Fitting a helical minibinder to a DUF2098 protein

The site posed a problem of mixed chemistry. Its strands and loops set leucines and aromatic rings beside hydroxyls, amides and exposed backbone, so a binder had to cover greasy patches without leaving polar groups unpaired. The target was a DUF2098 domain-containing protein from unclassified Methanomassiliicoccales, and the binder had 90 residues. All structures and binding outcomes here were computed, and none was measured in an assay.

Target sequence: MEIGDYARYKNTGTVGRVVAKQQEAGVEWIELDNSLLYNAAYLEAASESDYKASSVKDRAVGLSLEEVEEMRKELMKAERHAFATGGGGG

Starting binder: MSKISLRLLRSFERAARSDPDQIGQALADVLSQLAELEEFDPGAPAVRAILIRRLAAMEPDDKSFRNYEESKPEFASVVRREWRRRRRRQ

Here is the predicted structure of the unmutated complex.
Amino acid sequence: MEIGDYARYKNTGTVGRVVAKQQEAGVEWIELDNSLLYNAAYLEAASESDYKASSVKDRAVGLSLEEVEEMRKELMKAERHAFATGGGGG
Amino acid sequence: MSKISLRLLRSFERAARSDPDQIGQALADVLSQLAELEEFDPGAPAVRAILIRRLAAMEPDDKSFRNYEESKPEFASVVRREWRRRRRRQ
Repeated sequence: MEIGDYARYKNTGTVGRVVAKQQEAGVEWIELDNSLLYNAAYLEAASESDYKASSVKDRAVGLSLEEVEEMRKELMKAERHAFATGGGGG
Repeated sequence: MSKISLRLLRSFERAARSDPDQIGQALADVLSQLAELEEFDPGAPAVRAILIRRLAAMEPDDKSFRNYEESKPEFASVVRREWRRRRRRQ
């Protein structure tokens, strides 16, 4: 699996594009463009078509536009308390 | 403690800031990765505890997390299944 390839995490179905690889403790770790790290053993090849379906529309299954907007408001409120101040109490 | 466990925590925080609509999916993926690390990295339970504590700090009102579960049942069931799996293994 090479940088620029499309991959799917088998456990949850997340699809992303490979942006980095690293070796640690005898395991190859793959970073996808969602910023998360994955054990390469649990990734499988995906297509550009799979990637576009997952990212352009965010097929977050069963979500309406109104539900997404309400969720965004709640998450933005939480981010102001936790992340906007650089971890605040951290 | 493995540097990978800490990098998973940091990658979750980064993903949650940049794409709030994917917080449930990112949480499910990170928890799944931590479960896989428990066989190799005795630090993985500590990272899980840190993640839970940081989520509680981001969402000081349990009602906000509960509202998330009600509005996004498919994502919530994945996260909840991972939560129950971890409890059962304890």

In the starting model, the binder's first helix laid Ile4, Leu8, Ser11 and Ala15 along target Trp29, Leu37 and Leu36. Its second helix offered Gln25, Asp29, Ser32, Gln33 and Glu36 to a more polar patch around target Tyr9, Asn11, Thr12, Thr14 and Tyr38. Every swap below was made in the binder, on the working design, meaning the best one up to that point.

The first design combined A15Y and D29M, and was predicted to hurt binding badly. Binder Ala15 had rested on target Leu36, while Asp29 had hydrogen-bonded to target Thr12, Thr14 and Tyr38. The variant could not be placed with confidence. Methionine probably could not replace a carboxylate among three hydroxyls, though the bulky tyrosine may also have contributed. The starting binder remained the working design.

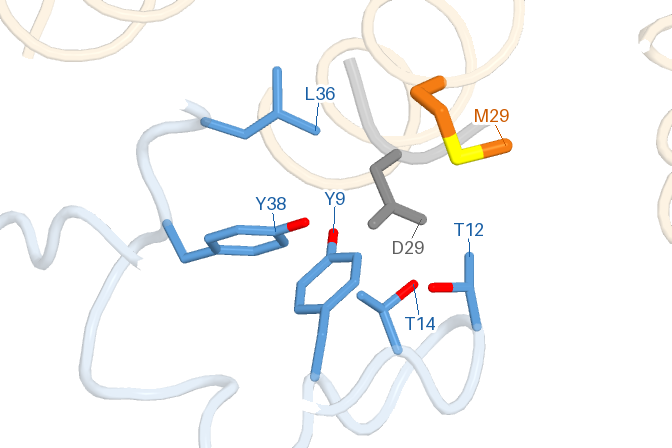
D29M near target Tyr9, Thr12, Thr14 and Tyr38, with the old side chain gray, the new one orange and target residues blue. The close-ups each come from a single predicted structure, whose polar contacts are dashed; some don't hold up in repeat predictions, and the text doesn't count them.

For S32F with A44I, the computed consequence was a gain in binding. Binder Ser32 had hydrogen-bonded to target Tyr9 and Asn11. In a shifted pose, Phe32 gave up those bonds and packed against both residues, as well as Thr12 and Met71. Position 44, in helix 3, made no lasting contact before or after. The ring's broader coverage was the likelier explanation, although the swaps were never separated. Both entered the working design.

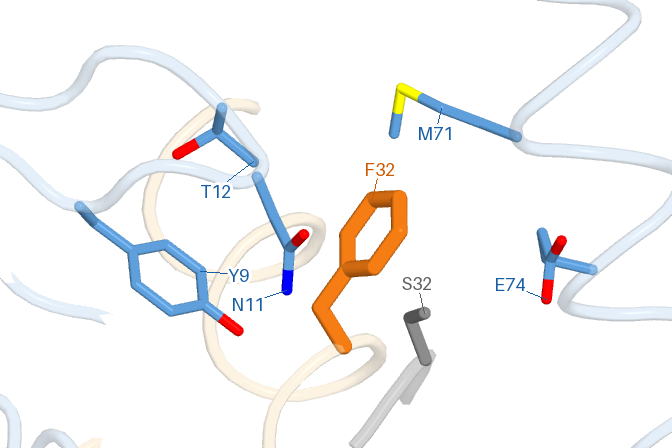
S32F among target Tyr9, Asn11, Thr12 and Met71.

With L37Y and R48F in place, the prediction left the working design as the better binder. At binder position 37, tyrosine lay against target Trp29 just as leucine had, finding no new partner. In helix 3, Phe48 lost the contact Arg48 had made with target Glu79, and the pose shifted. Either swap could have been responsible, and neither was kept.

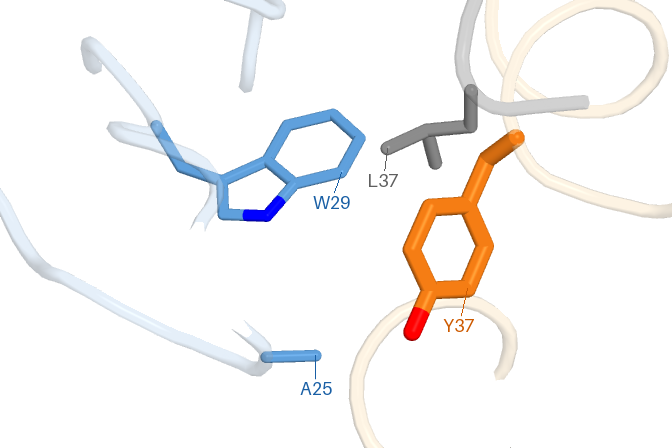
L37Y beside target Ala25 and Trp29.

On Q33A, R48L and F75E together, the predicted call was about even. Binder Gln33 had packed on target Tyr9 and Tyr38 and hydrogen-bonded to the backbone of Leu37 and Asn39. In the shifted pose, Ala33 instead bonded to Tyr9 through its own backbone. Leu48 lost the contact with target Glu79, and Glu75 lost the packing of Phe75 on target Met71 and Leu75. Those contacts were apparently dispensable, or their loss was offset. The working design stayed unchanged.

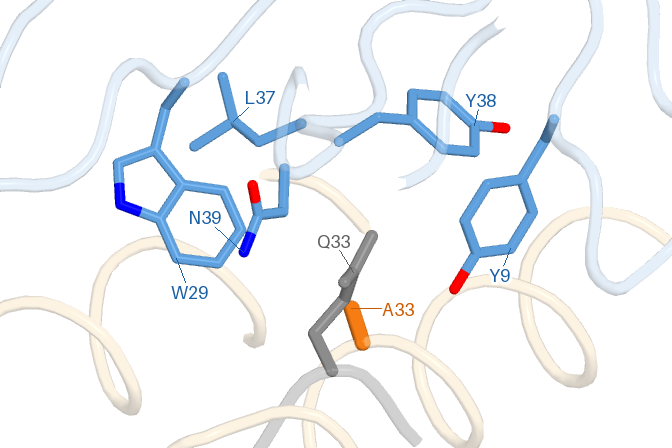
Q33A near target Tyr9, Leu37, Tyr38 and Asn39.

F12Y and A15K, both in helix 1, strongly disfavored binding in the model. Binder Phe12 had only grazed target Leu36, whereas Tyr12 bonded to the backbone of Leu63 and packed on Val68. Lys15 lay against target Asn34 rather than Leu36. The shifted pose added contacts elsewhere too, with target Val27, Asp58 and Met76, but these did not rescue it. Losing alanine's compact fit on Leu36 may have mattered. The pair was dropped.

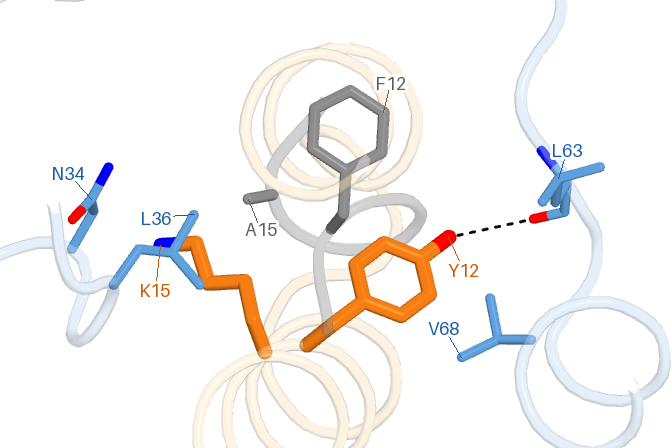
F12Y and A15K with target Asn34, Leu36, Leu63 and Val68.

Next came R48K and I52T in helix 3, which were expected to hurt binding. Lysine kept the positive charge but not arginine's contact with target Glu79, and the pose shifted. Binder position 52 had no steady partner either way. Since the contact at 48 had earlier been lost without net cost, a polar, β-branched threonine unsettling the helix was a plausible alternative cause. Neither swap was retained.

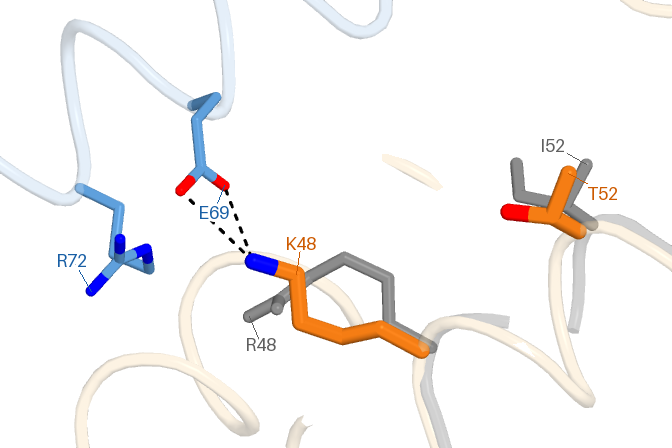
R48K and I52T with target Glu69 and Arg72.

The pairing of L27A with I52L brought a predicted gain. Neither binder position, in helices 2 and 3 respectively, held a steady target contact before or after, so the contacts did not explain it. Alanine and leucine both suit helices, and altered packing within the binder may have produced the accompanying shift in pose. This became the working design.

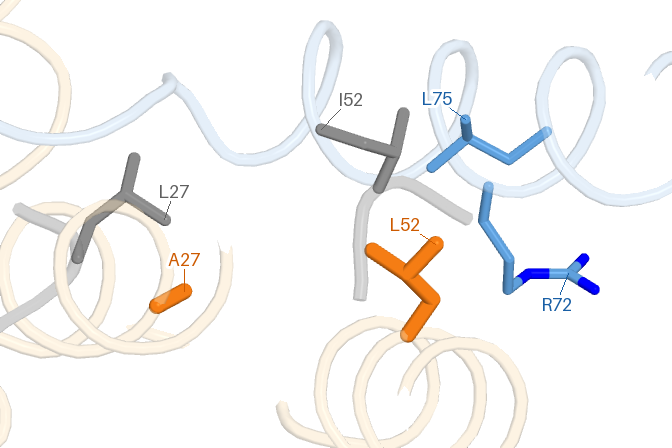
I52L and L27A with target Arg72 and Leu75.

Once K3R and D29K were introduced, the working design was computed to be by far the better binder. Binder Lys3 had merely brushed target Glu24, and arginine preserved its charge. Lys29, however, put a long, positive hydrogen-bond donor where a short acceptor had engaged target Thr12, Thr14 and Tyr38. No reliable pose emerged, just as when methionine stood there, which pointed to Asp29 as an anchor. Both swaps were discarded.

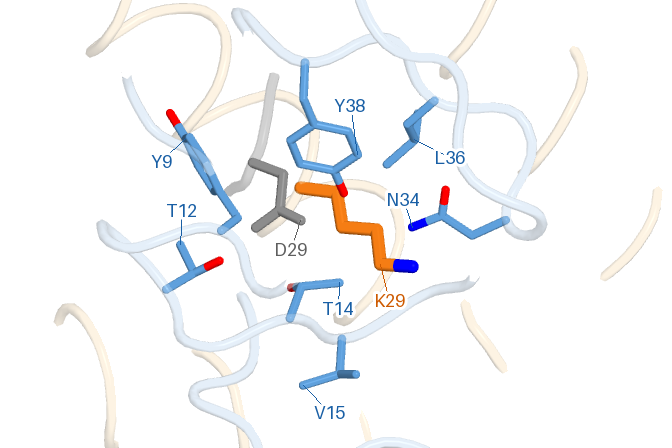
D29K facing target Tyr9, Thr12, Thr14 and Tyr38.

For S71R and W83H in helix 4, the modelled call was little difference. Binder Ser71 had lacked a steady partner, and Arg71 only skimmed target Ala60 in a shifted pose. Position 83 stayed off the interface with either ring. The swaps seemed too peripheral to matter and were not carried forward.

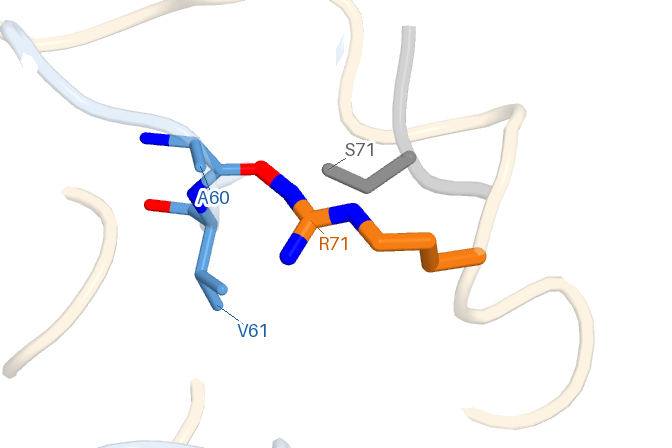
S71R near target Ala60 and Val61.

F12L together with L55M weighed heavily against predicted binding. The binder took a different pose, in which Leu12 packed on target Met71 instead of lightly touching Leu36 as Phe12 had. Position 55, in helix 3, made no steady contact in either form. The phenyl ring may have helped brace the binder's own helices, though L55M could also have disturbed them. The working design stood.

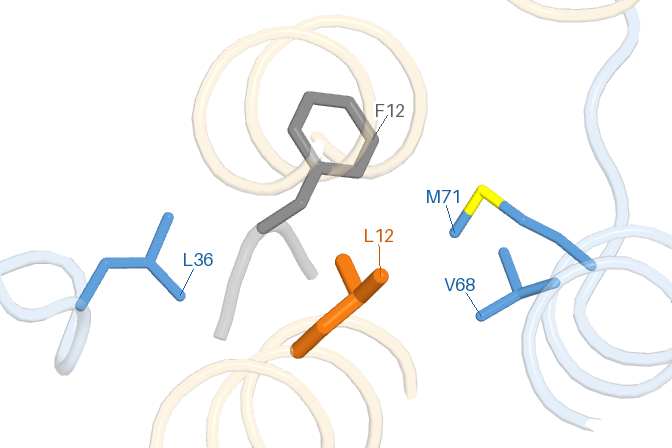
F12L with target Leu36, Val68 and Met71.

Another design carried L8S and V30A, and was predicted to hurt binding severely. Binder Leu8 had covered target Trp29 and Leu37, while Val30 had just reached Leu36. Both swaps removed hydrophobic bulk, and the model found no dependable pose. A small polar serine probably left the greasy patch poorly covered, but its share of the loss was not isolated. The pair was set aside.

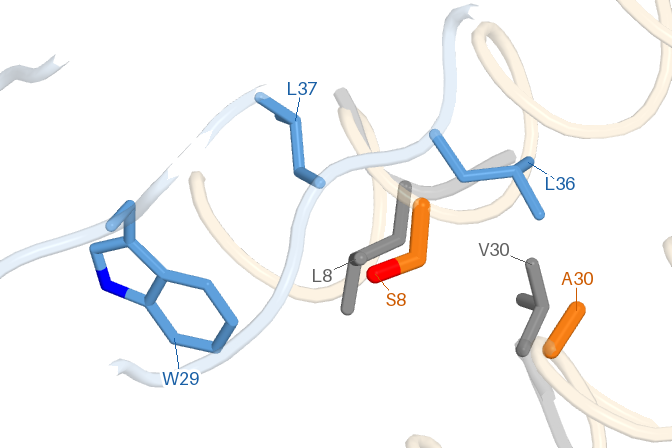
L8S and V30A opposite target Trp29, Leu36 and Leu37.

The computed consequence of Q33L, F65I and K72D was a large loss. In a different pose, binder Leu33 packed on target Tyr9, Leu37 and Tyr38 but could not make glutamine's hydrogen bonds to the target backbone. Positions 65 and 72, in helix 4, had no steady contacts before or after. Alanine had been tolerated at 33, so nonpolar bulk beside unpaired backbone groups seemed a likelier fault than the missing amide alone. None of these swaps was kept.

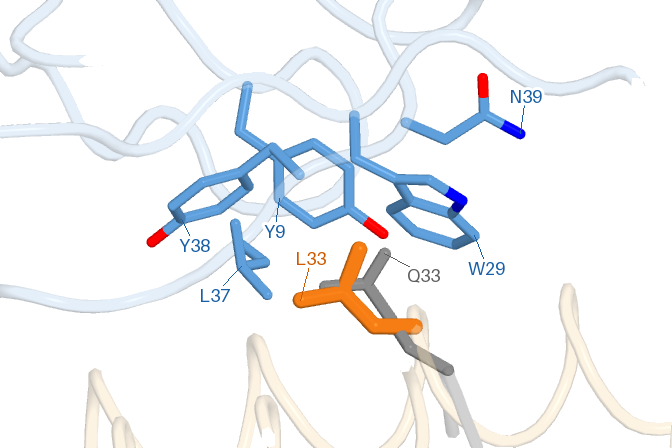
Q33L against target Tyr9, Leu37, Tyr38 and Asn39.

With L37D and R86Y applied, the prediction put the working design far ahead. Binder Asp37 lost the packing of Leu37 on target Trp29, as might be expected of a short, charged group facing an indole. Position 86 remained away from the interface. The shifted pose brought binder Arg7 against target Glu24 and Ser11 against target Leu37, evidently without compensating. Both swaps were dropped.

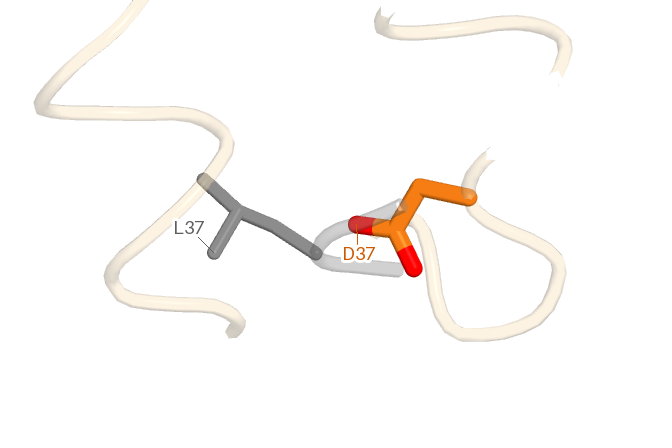
L37D, with no target residue near enough to draw.

On F12L with W83V, the predicted call was much worse. Binder Leu12 grazed target Leu36 as Phe12 had, and position 83 still made no steady contact. As the pose shifted, binder Ile4 gained packing on target Glu24 and Ser11 a bond to the backbone of Ser35, but Ala15 came off Leu36. Every design replacing Phe12 had fared badly, hinting at a structural role for that ring. The working design was retained.

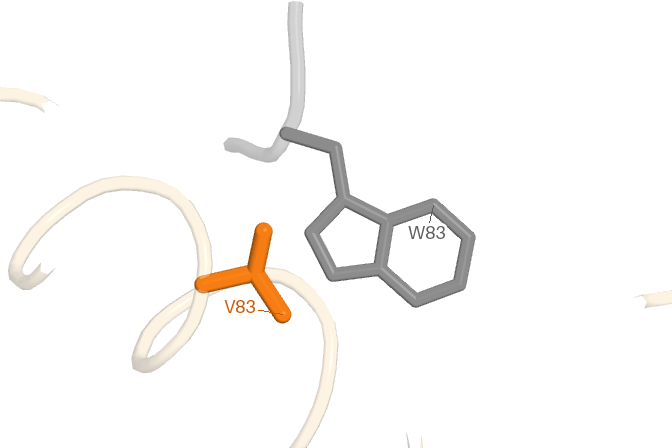
W83V, with no target residue close enough to show.

Q33I, P45R and R86N strongly disfavored computed binding. Of binder Gln33's contacts, Ile33 retained only packing on target Tyr38, and the binder adopted a different pose. Positions 45 and 86 had no steady partners either way. As with leucine, a bulky hydrocarbon seemed ill suited to this partly polar spot, although removing Pro45 could also have altered helix 3. The swaps were not kept.

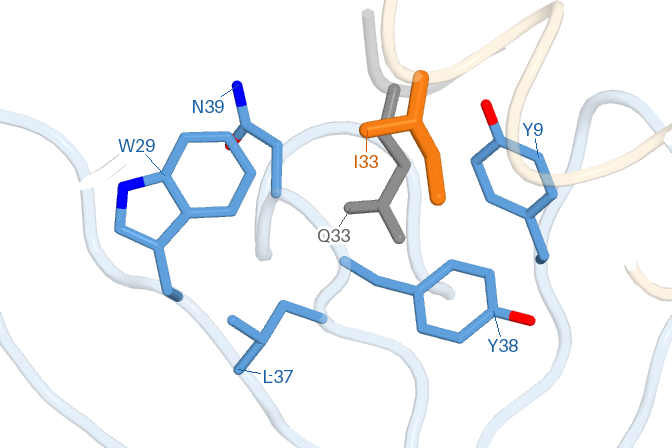
Q33I near target Tyr9, Leu37, Tyr38 and Asn39.

Then came G24L, Q33A and A56R, which were predicted to help binding. Binder Ala33 again traded glutamine's contacts for a backbone hydrogen bond to target Tyr9, in a shifted pose. Positions 24 and 56 made no steady contacts before or after. Replacing flexible Gly24 may have firmed up helix 2, but Q33A had also appeared in a neutral design, and no single swap could be credited. All three were carried forward.

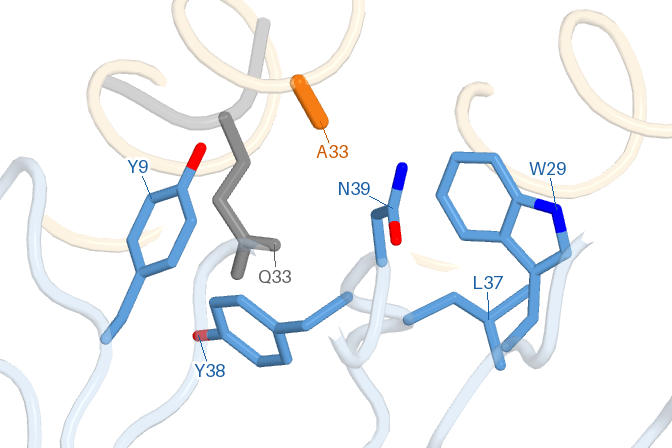
Q33A with target Tyr9, Leu37, Tyr38 and Asn39.

That design was the best overall, carrying G24L, L27A, S32F, Q33A, A44I, I52L and A56R. It was predicted to bind far better than the start, with a confidently modelled interface.

Final binder: MSKISLRLLRSFERAARSDPDQILQAAADVLFALAELEEFDPGIPAVRAILLRRLRAMEPDDKSFRNYEESKPEFASVVRREWRRRRRRQ

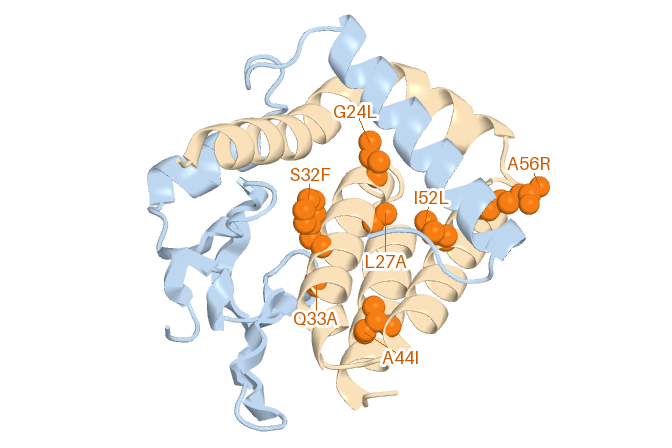
The final complex, with the target pale blue, the binder pale orange and side chains changed from the start as orange spheres.

For this target, the predictions favored a binder whose first two helices matched two kinds of surface. On the hydrophobic side, binder Ile4, Leu8 and Leu37 covered target Trp29, Leu8 also reached target Leu37, and the small Ser11, Ala15 and Ala26 lay over Leu36. On the polar side, they favored a short carboxylate at binder position 29 for target Thr12, Thr14 and Tyr38, a phenyl ring at 32 over Tyr9, Asn11 and Thr12, and alanine or glutamine at 33. Binder Arg7, Arg14, Gln25 and Glu36 supplied further hydrogen bonds, though they were never varied.

The predictions argued against replacing binder Asp29 or Phe12, polar or charged groups at 8 and 37, large side chains at 15, and branched hydrophobes at 33. Because swaps always came in groups, these preferences remained inferences. Extra contacts alone did not ensure better predicted binding, and swaps away from the interface sometimes improved it.